The target was translation initiation factor IF-1 from Verrucomicrobiota.

Target sequence: MRGVTENFALDARLTAVLNNTAFRAELANGHAFTAFAGRDDEPRAAGLVPGARVRVEMSPYDMSRGRILFEEKAKT

Starting minibinder sequence: SSPAEKFREYLRKIEEKAKEDPEEGKRVLADAMLEFRRAGELEELVEFLRRFLRENPDAPPAIRDILAEMLAFAEAVLAQMQ

All structures and effects on binding described here were computed, not measured.

The first design made the replacement Gln80→Glu in binder helix 4, where the glutamine lay against target Leu10 and hydrogen-bonded to target Asp11 and Arg55. It was predicted to bind more tightly and became the incumbent, the design on which further replacements were made. The glutamate stayed against Leu10 and formed a salt bridge with Arg55. That attraction apparently outweighed the cost of placing a negative charge near Asp11.

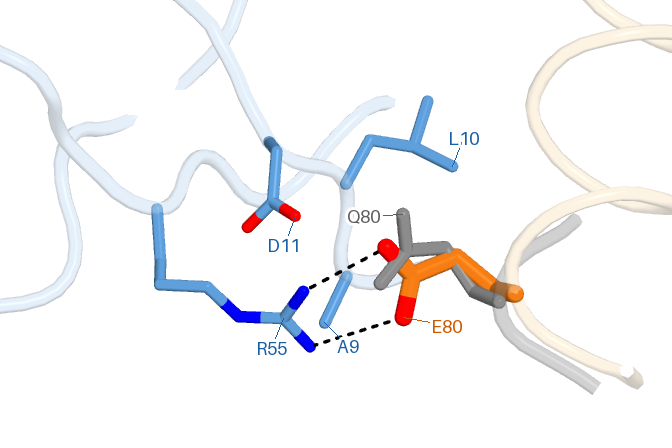
Gln80→Glu, with the old side chain in gray, the new one in orange, and target Ala9, Leu10, Asp11 and Arg55 in blue. Each close-up shows one of several predicted models, with close polar atoms joined by dashes; the description keeps to bonds found in a majority of the models.

Next came Arg27→His/Leu34→Pro/Ala72→Trp. In binder helix 2, Arg27 sat near the similarly charged target Arg2, and Leu34 touched target Glu6, Phe8, Pro60 and Tyr61. In helix 4, Ala72 touched target His31 and made a backbone hydrogen bond to target Asn29. The design was predicted to bind far more weakly, and no reliable bound structure emerged. Proline disrupts helical hydrogen bonding, which made it a plausible culprit, but the replacements were not separated here.

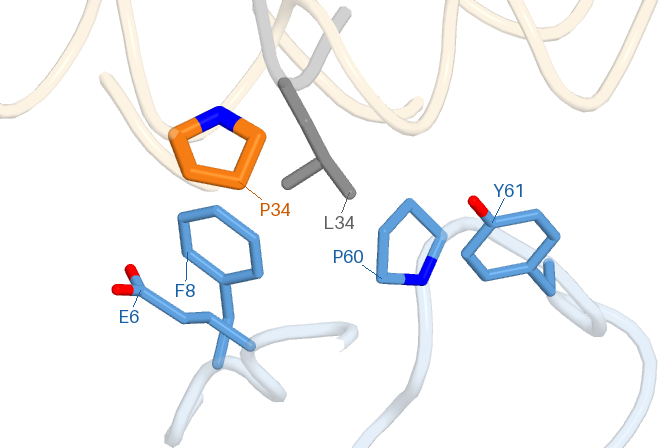
Leu34→Pro beside target Glu6, Phe8, Pro60 and Tyr61.

Ala72→Trp was then tried alone, replacing the alanine next to target Asn29 and His31. This design was also predicted to bind far more weakly than the incumbent. The tryptophan kept the alanine's contacts and reached target Gly30, but binder Glu69 lost target His31, and binder Ala76 shifted from target Leu10 to Leu27. The bulky ring probably changed how helix 4 was seated, at a cost that a new hydrogen bond from binder Glu80 to the backbone of target Asp11 did not repay.

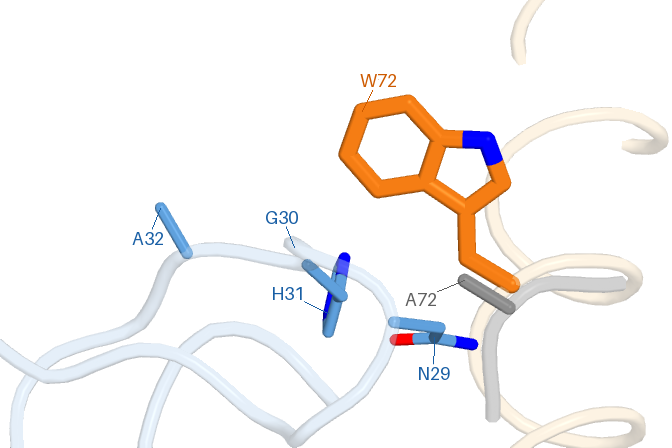
Ala72→Trp with target Asn29, Gly30, His31 and Ala32.

Arg37→Phe/Ala72→Leu/Ala74→Ser changed an arginine resting on target Phe8, the alanine beside target Asn29 and His31, and an alanine with no lasting target contact. Predicted to bind more tightly, it became the incumbent, carrying these replacements forward with Glu80. Binder Phe37 met Phe8, Leu72 kept the alanine's contacts while also packing against Asn29, and Ser74 stayed clear of the target. Pairing aromatic rings or covering more surface with leucine could have helped, though no single replacement could be credited.

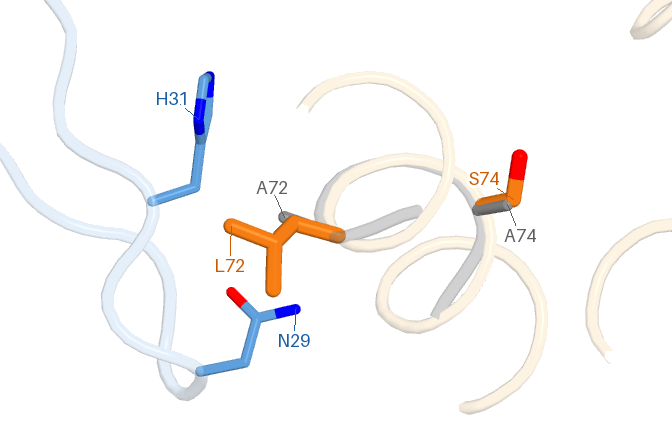
Ala72→Leu/Ala74→Ser, shown with target Asn29 and His31.

Glu75→Gln removed the charge from a helix 4 residue that only grazed target Asn29. Predicted binding was essentially unchanged, so the incumbent stayed. The glutamine was just as marginal to the interface, suggesting that charge mattered little at this edge.

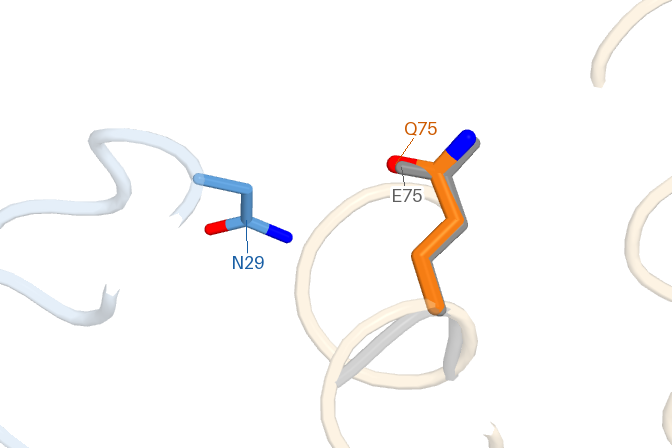
Glu75→Gln near target Asn29.

In Ala30→Ile/Met70→Gly/Phe73→Leu, the original helix 2 alanine touched target Pro60 and Tyr61. On helix 4, the methionine touched target Met63, and the phenylalanine sat among target Phe8, Leu10, Met58, Pro60 and Met63. The design was predicted to bind far more weakly and could not be placed on the target with confidence. Losing the aromatic ring and the methionine side chain may have left this hydrophobic patch poorly covered. Glycine could also have loosened the helix, and isoleucine could have crowded its neighbours.

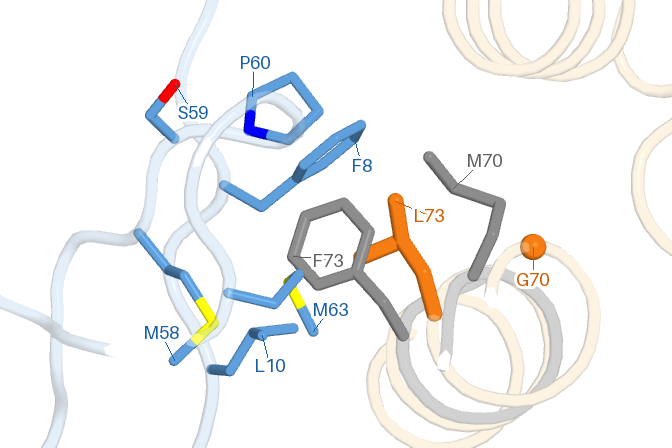
Met70→Gly/Phe73→Leu with target Phe8, Leu10, Met58, Pro60 and Met63.

The next design was Asp31→Lys/Met33→Lys/Leu72→Thr. In binder helix 2, Asp31 lay against target Tyr61 and hydrogen-bonded to it, while Met33 touched target Phe8 and Pro60. Binder Leu72 covered target Asn29 and His31. The prediction was for much weaker binding, with no dependable model of the complex. Lysine cannot accept a hydrogen bond as aspartate does, and burying its charge against nonpolar residues is costly. Either effect might have contributed, as might threonine's poorer fit in a helix.

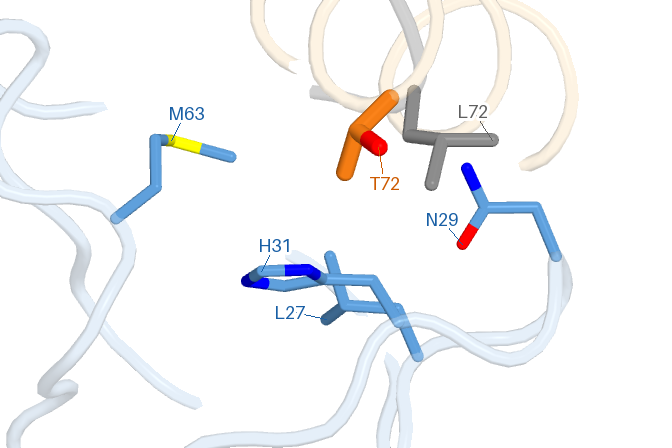
Leu72→Thr with target Leu27, Asn29, His31 and Met63.

Glu69→Tyr replaced a helix 4 glutamate that leaned on target His31 and Met63. The design was predicted to bind more weakly. The tyrosine kept both partners, reached target Ser64 and hydrogen-bonded to the backbone of target Ala32. Elsewhere, binder Phe37 gained target Glu6 and binder Ala76 gained target Leu27, while binder Leu72 stopped packing against target Asn29. That loss might have reflected an unfavorable shift, but the contacts did not clearly explain the outcome.

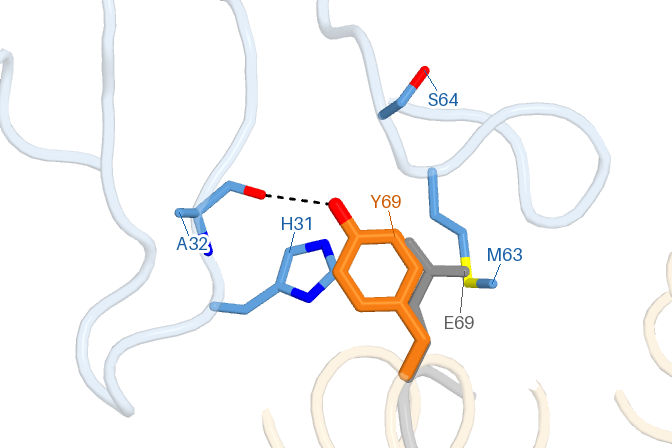
Glu69→Tyr among target His31, Ala32, Met63 and Ser64.

Glu24→Asp/Glu69→Asp/Leu72→Gly involved a helix 2 glutamate with no persistent target contact, the glutamate on target His31 and Met63, and the leucine on target Asn29 and His31. Predicted binding was weaker than the incumbent's. Binder Asp24 remained off the interface, Asp69 no longer reached Met63, and Gly72 retained only the backbone hydrogen bond to Asn29. Reduced packing along helix 4, perhaps compounded by glycine's flexibility, was the likely cause.

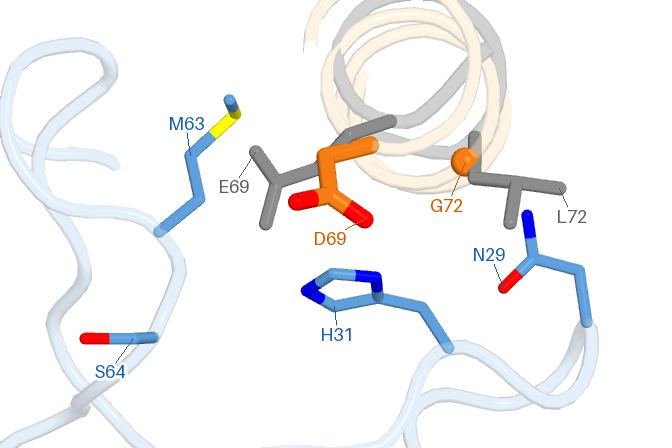
Glu69→Asp/Leu72→Gly with target Asn29, His31, Met63 and Ser64.

Met70→Glu/Phe73→Val/Glu80→Tyr lay entirely in binder helix 4. The methionine had touched target Met63, the phenylalanine had filled the hydrophobic patch, and the glutamate had touched target Leu10 while pairing with target Arg55. This design was predicted to bind far more weakly, and its position on the target was uncertain. Valine was probably too small for the patch, a charge at position 70 may have suited Met63 poorly, and tyrosine could not preserve the salt bridge. Their separate costs remained unknown.

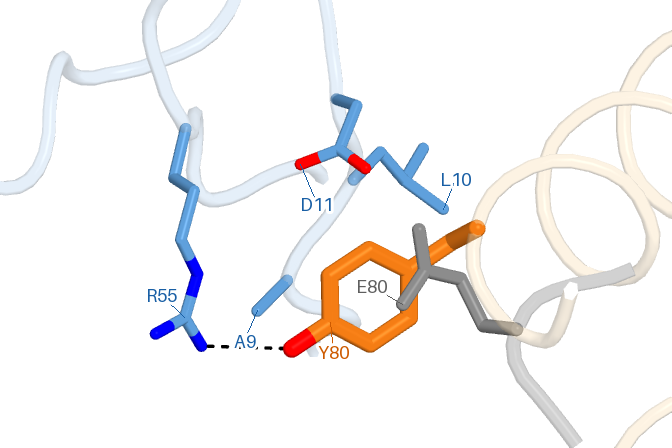
Glu80→Tyr beside target Ala9, Leu10, Asp11 and Arg55.

Leu34→Ser/Glu69→Arg/Met70→Asp altered the leucine spanning target Glu6, Phe8, Pro60 and Tyr61, the glutamate on target His31 and Met63, and the methionine also on Met63. Far weaker binding was predicted. Binder Ser34 only brushed target Thr5, Pro60 and Tyr61, Arg69 kept Met63 but lost His31, and Asp70 scarcely reached Met63. Binder Ala76 also left target Leu10, although binder Phe73 gained target Ser59 and binder Glu80 bonded to the backbone of target Asp11. Short polar side chains probably stripped useful nonpolar packing from both helices.

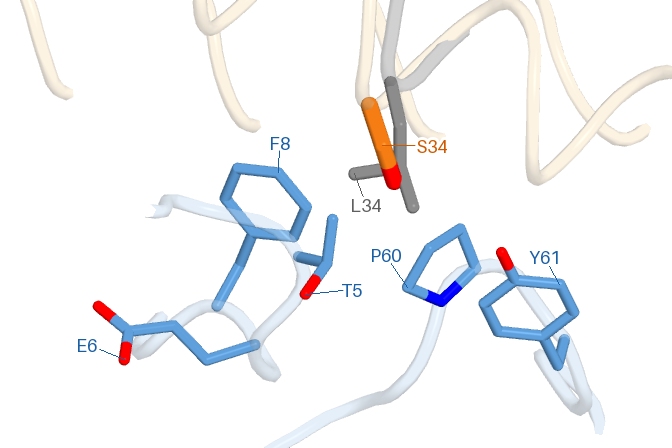
Leu34→Ser with target Thr5, Glu6, Phe8, Pro60 and Tyr61.

Phe37→Tyr/Phe73→Tyr/Glu80→Asp changed the ring on target Phe8, the ring in the hydrophobic patch and the acid paired with target Arg55. The design was predicted to bind about as tightly as the incumbent, which was retained. Both tyrosines preserved the earlier packing, and binder Tyr73 added a hydrogen bond to the backbone of target Met58. Binder Asp80 kept the salt bridge, still near target Asp11, but lost target Leu10. Preserving the rings and the charge seemed sufficient, though small gains and losses could have cancelled.

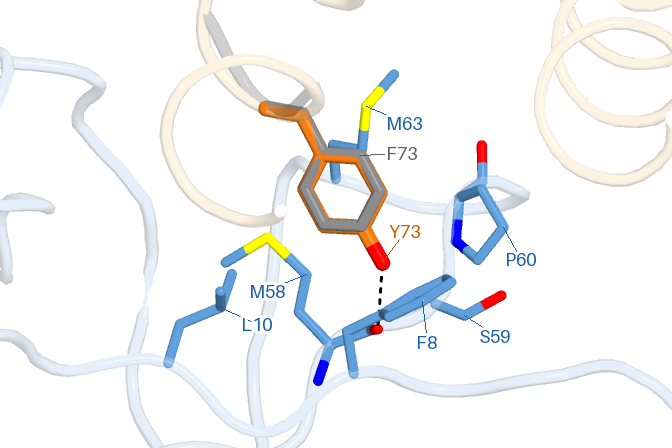
Phe73→Tyr among target Phe8, Leu10, Met58, Pro60 and Met63.

Phe37→Met exchanged the helix 2 ring lying on target Phe8 for a flexible nonpolar chain. Predicted binding hardly moved, and phenylalanine was kept. The methionine also rested on Phe8, which suggested that this contact did not require an aromatic partner.

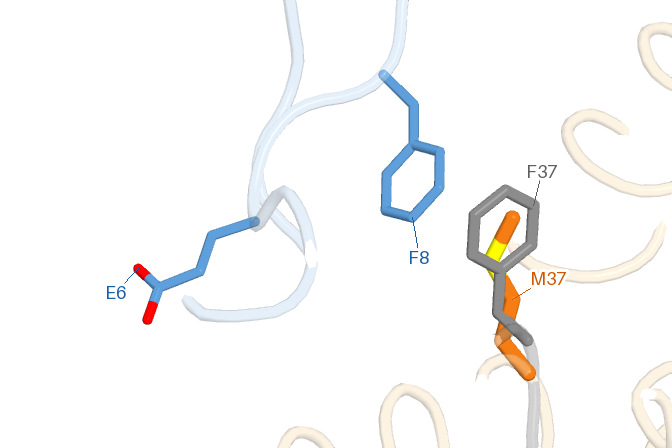
Phe37→Met near target Glu6 and Phe8.

In Glu44→Asp/Leu72→Gln/Glu80→Gln, the original Glu44 in binder helix 3 had no stable target contact, Leu72 lay on target Asn29 and His31, and Glu80 paired with target Arg55. The design was predicted to bind more weakly. Binder Asp44 stayed away from the target, while Gln72 gained a hydrogen bond to His31 but no longer packed against Asn29. Binder Gln80 touched target Leu10 and Asp11 and held Arg55 by a hydrogen bond, and binder Ala76 lost Leu10. Giving up the salt bridge likely contributed, since this reversed the first design's replacement.

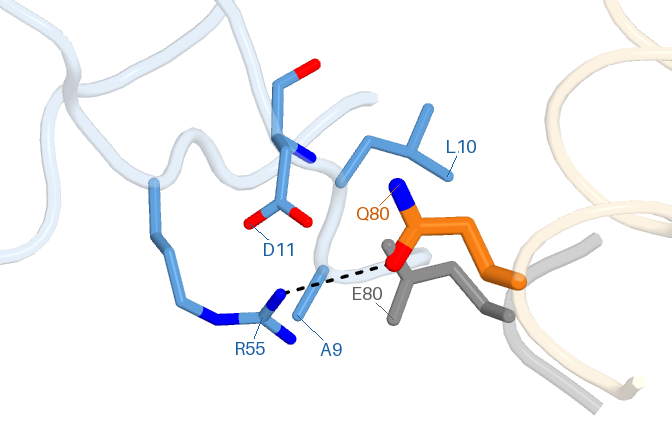
Glu80→Gln with target Ala9, Leu10, Asp11 and Arg55.

Phe73→Trp enlarged the helix 4 ring seated among target Phe8, Leu10, Met58, Pro60 and Met63. With this replacement alone, the binder was predicted to bind far more weakly, and no trustworthy bound arrangement was found. The site had accommodated tyrosine, so the likeliest inference was that it had room for an added hydroxyl but not for tryptophan's broader fused rings.

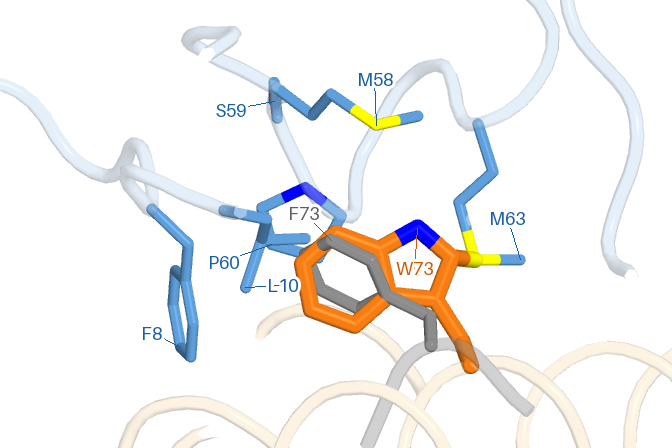
Phe73→Trp with target Phe8, Leu10, Met58, Pro60 and Met63.

Arg38→Tyr replaced a helix 2 arginine that formed a salt bridge with target Glu6. Binding was predicted to be about the same, and the incumbent stood. The tyrosine made no consistent target contact, so the bridge had apparently contributed little, perhaps because Glu6 lay in a loop where water could compete for it.

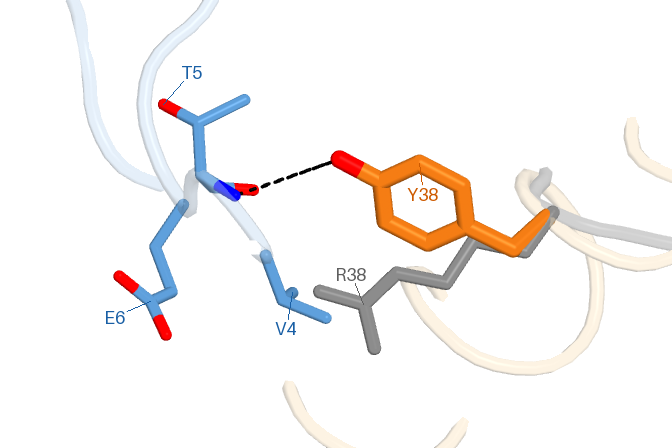
Arg38→Tyr near target Val4, Thr5 and Glu6.

The best design overall carried Arg37→Phe/Ala72→Leu/Ala74→Ser/Gln80→Glu. It was predicted to bind more tightly than the starting binder, with a confidently modelled interface.

Final sequence: SSPAEKFREYLRKIEEKAKEDPEEGKRVLADAMLEFFRAGELEELVEFLRRFLRENPDAPPAIRDILAEMLLFSEAVLAEMQ

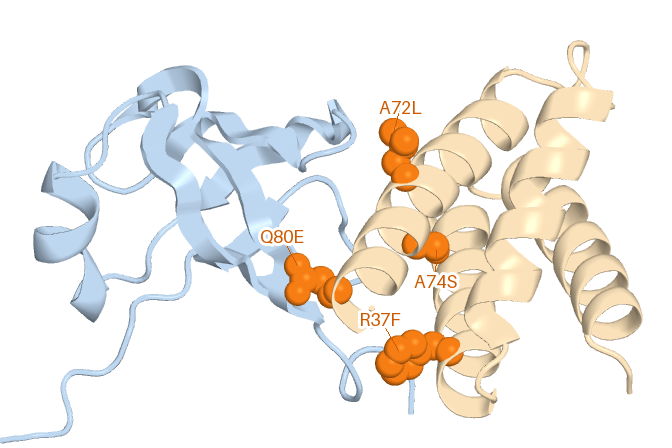
The final complex, with the target in pale blue, the binder in pale orange and side chains that differ from the start as orange spheres.

The predictions favored a binder whose helices 2 and 4 covered the nonpolar surface formed by target Phe8, Leu10, Met58, Pro60, Tyr61 and Met63. At its center, binder position 73 suited a single aromatic ring, either phenylalanine or, in one combination, tyrosine. Binder Ala30, Met33, Leu34, Met70, Ala76 and Val77 supplied the surrounding nonpolar contacts, and Asp31 hydrogen-bonded to target Tyr61, although none was tested alone. Position 37 accepted phenylalanine or methionine. Position 80 favored an acid facing target Arg55, position 69 did best with glutamate, and the best design had leucine at 72, though its own contribution was never isolated. Charge at binder positions 38 and 75 appeared dispensable.

The predictions argued most directly against tryptophan at binder position 72 or 73 and tyrosine at 69. With less certainty, because the replacements came in groups, they also argued against proline or glycine in the contacting helices, smaller aliphatic residues at 73, and charged or small polar side chains at 33, 34 and 70.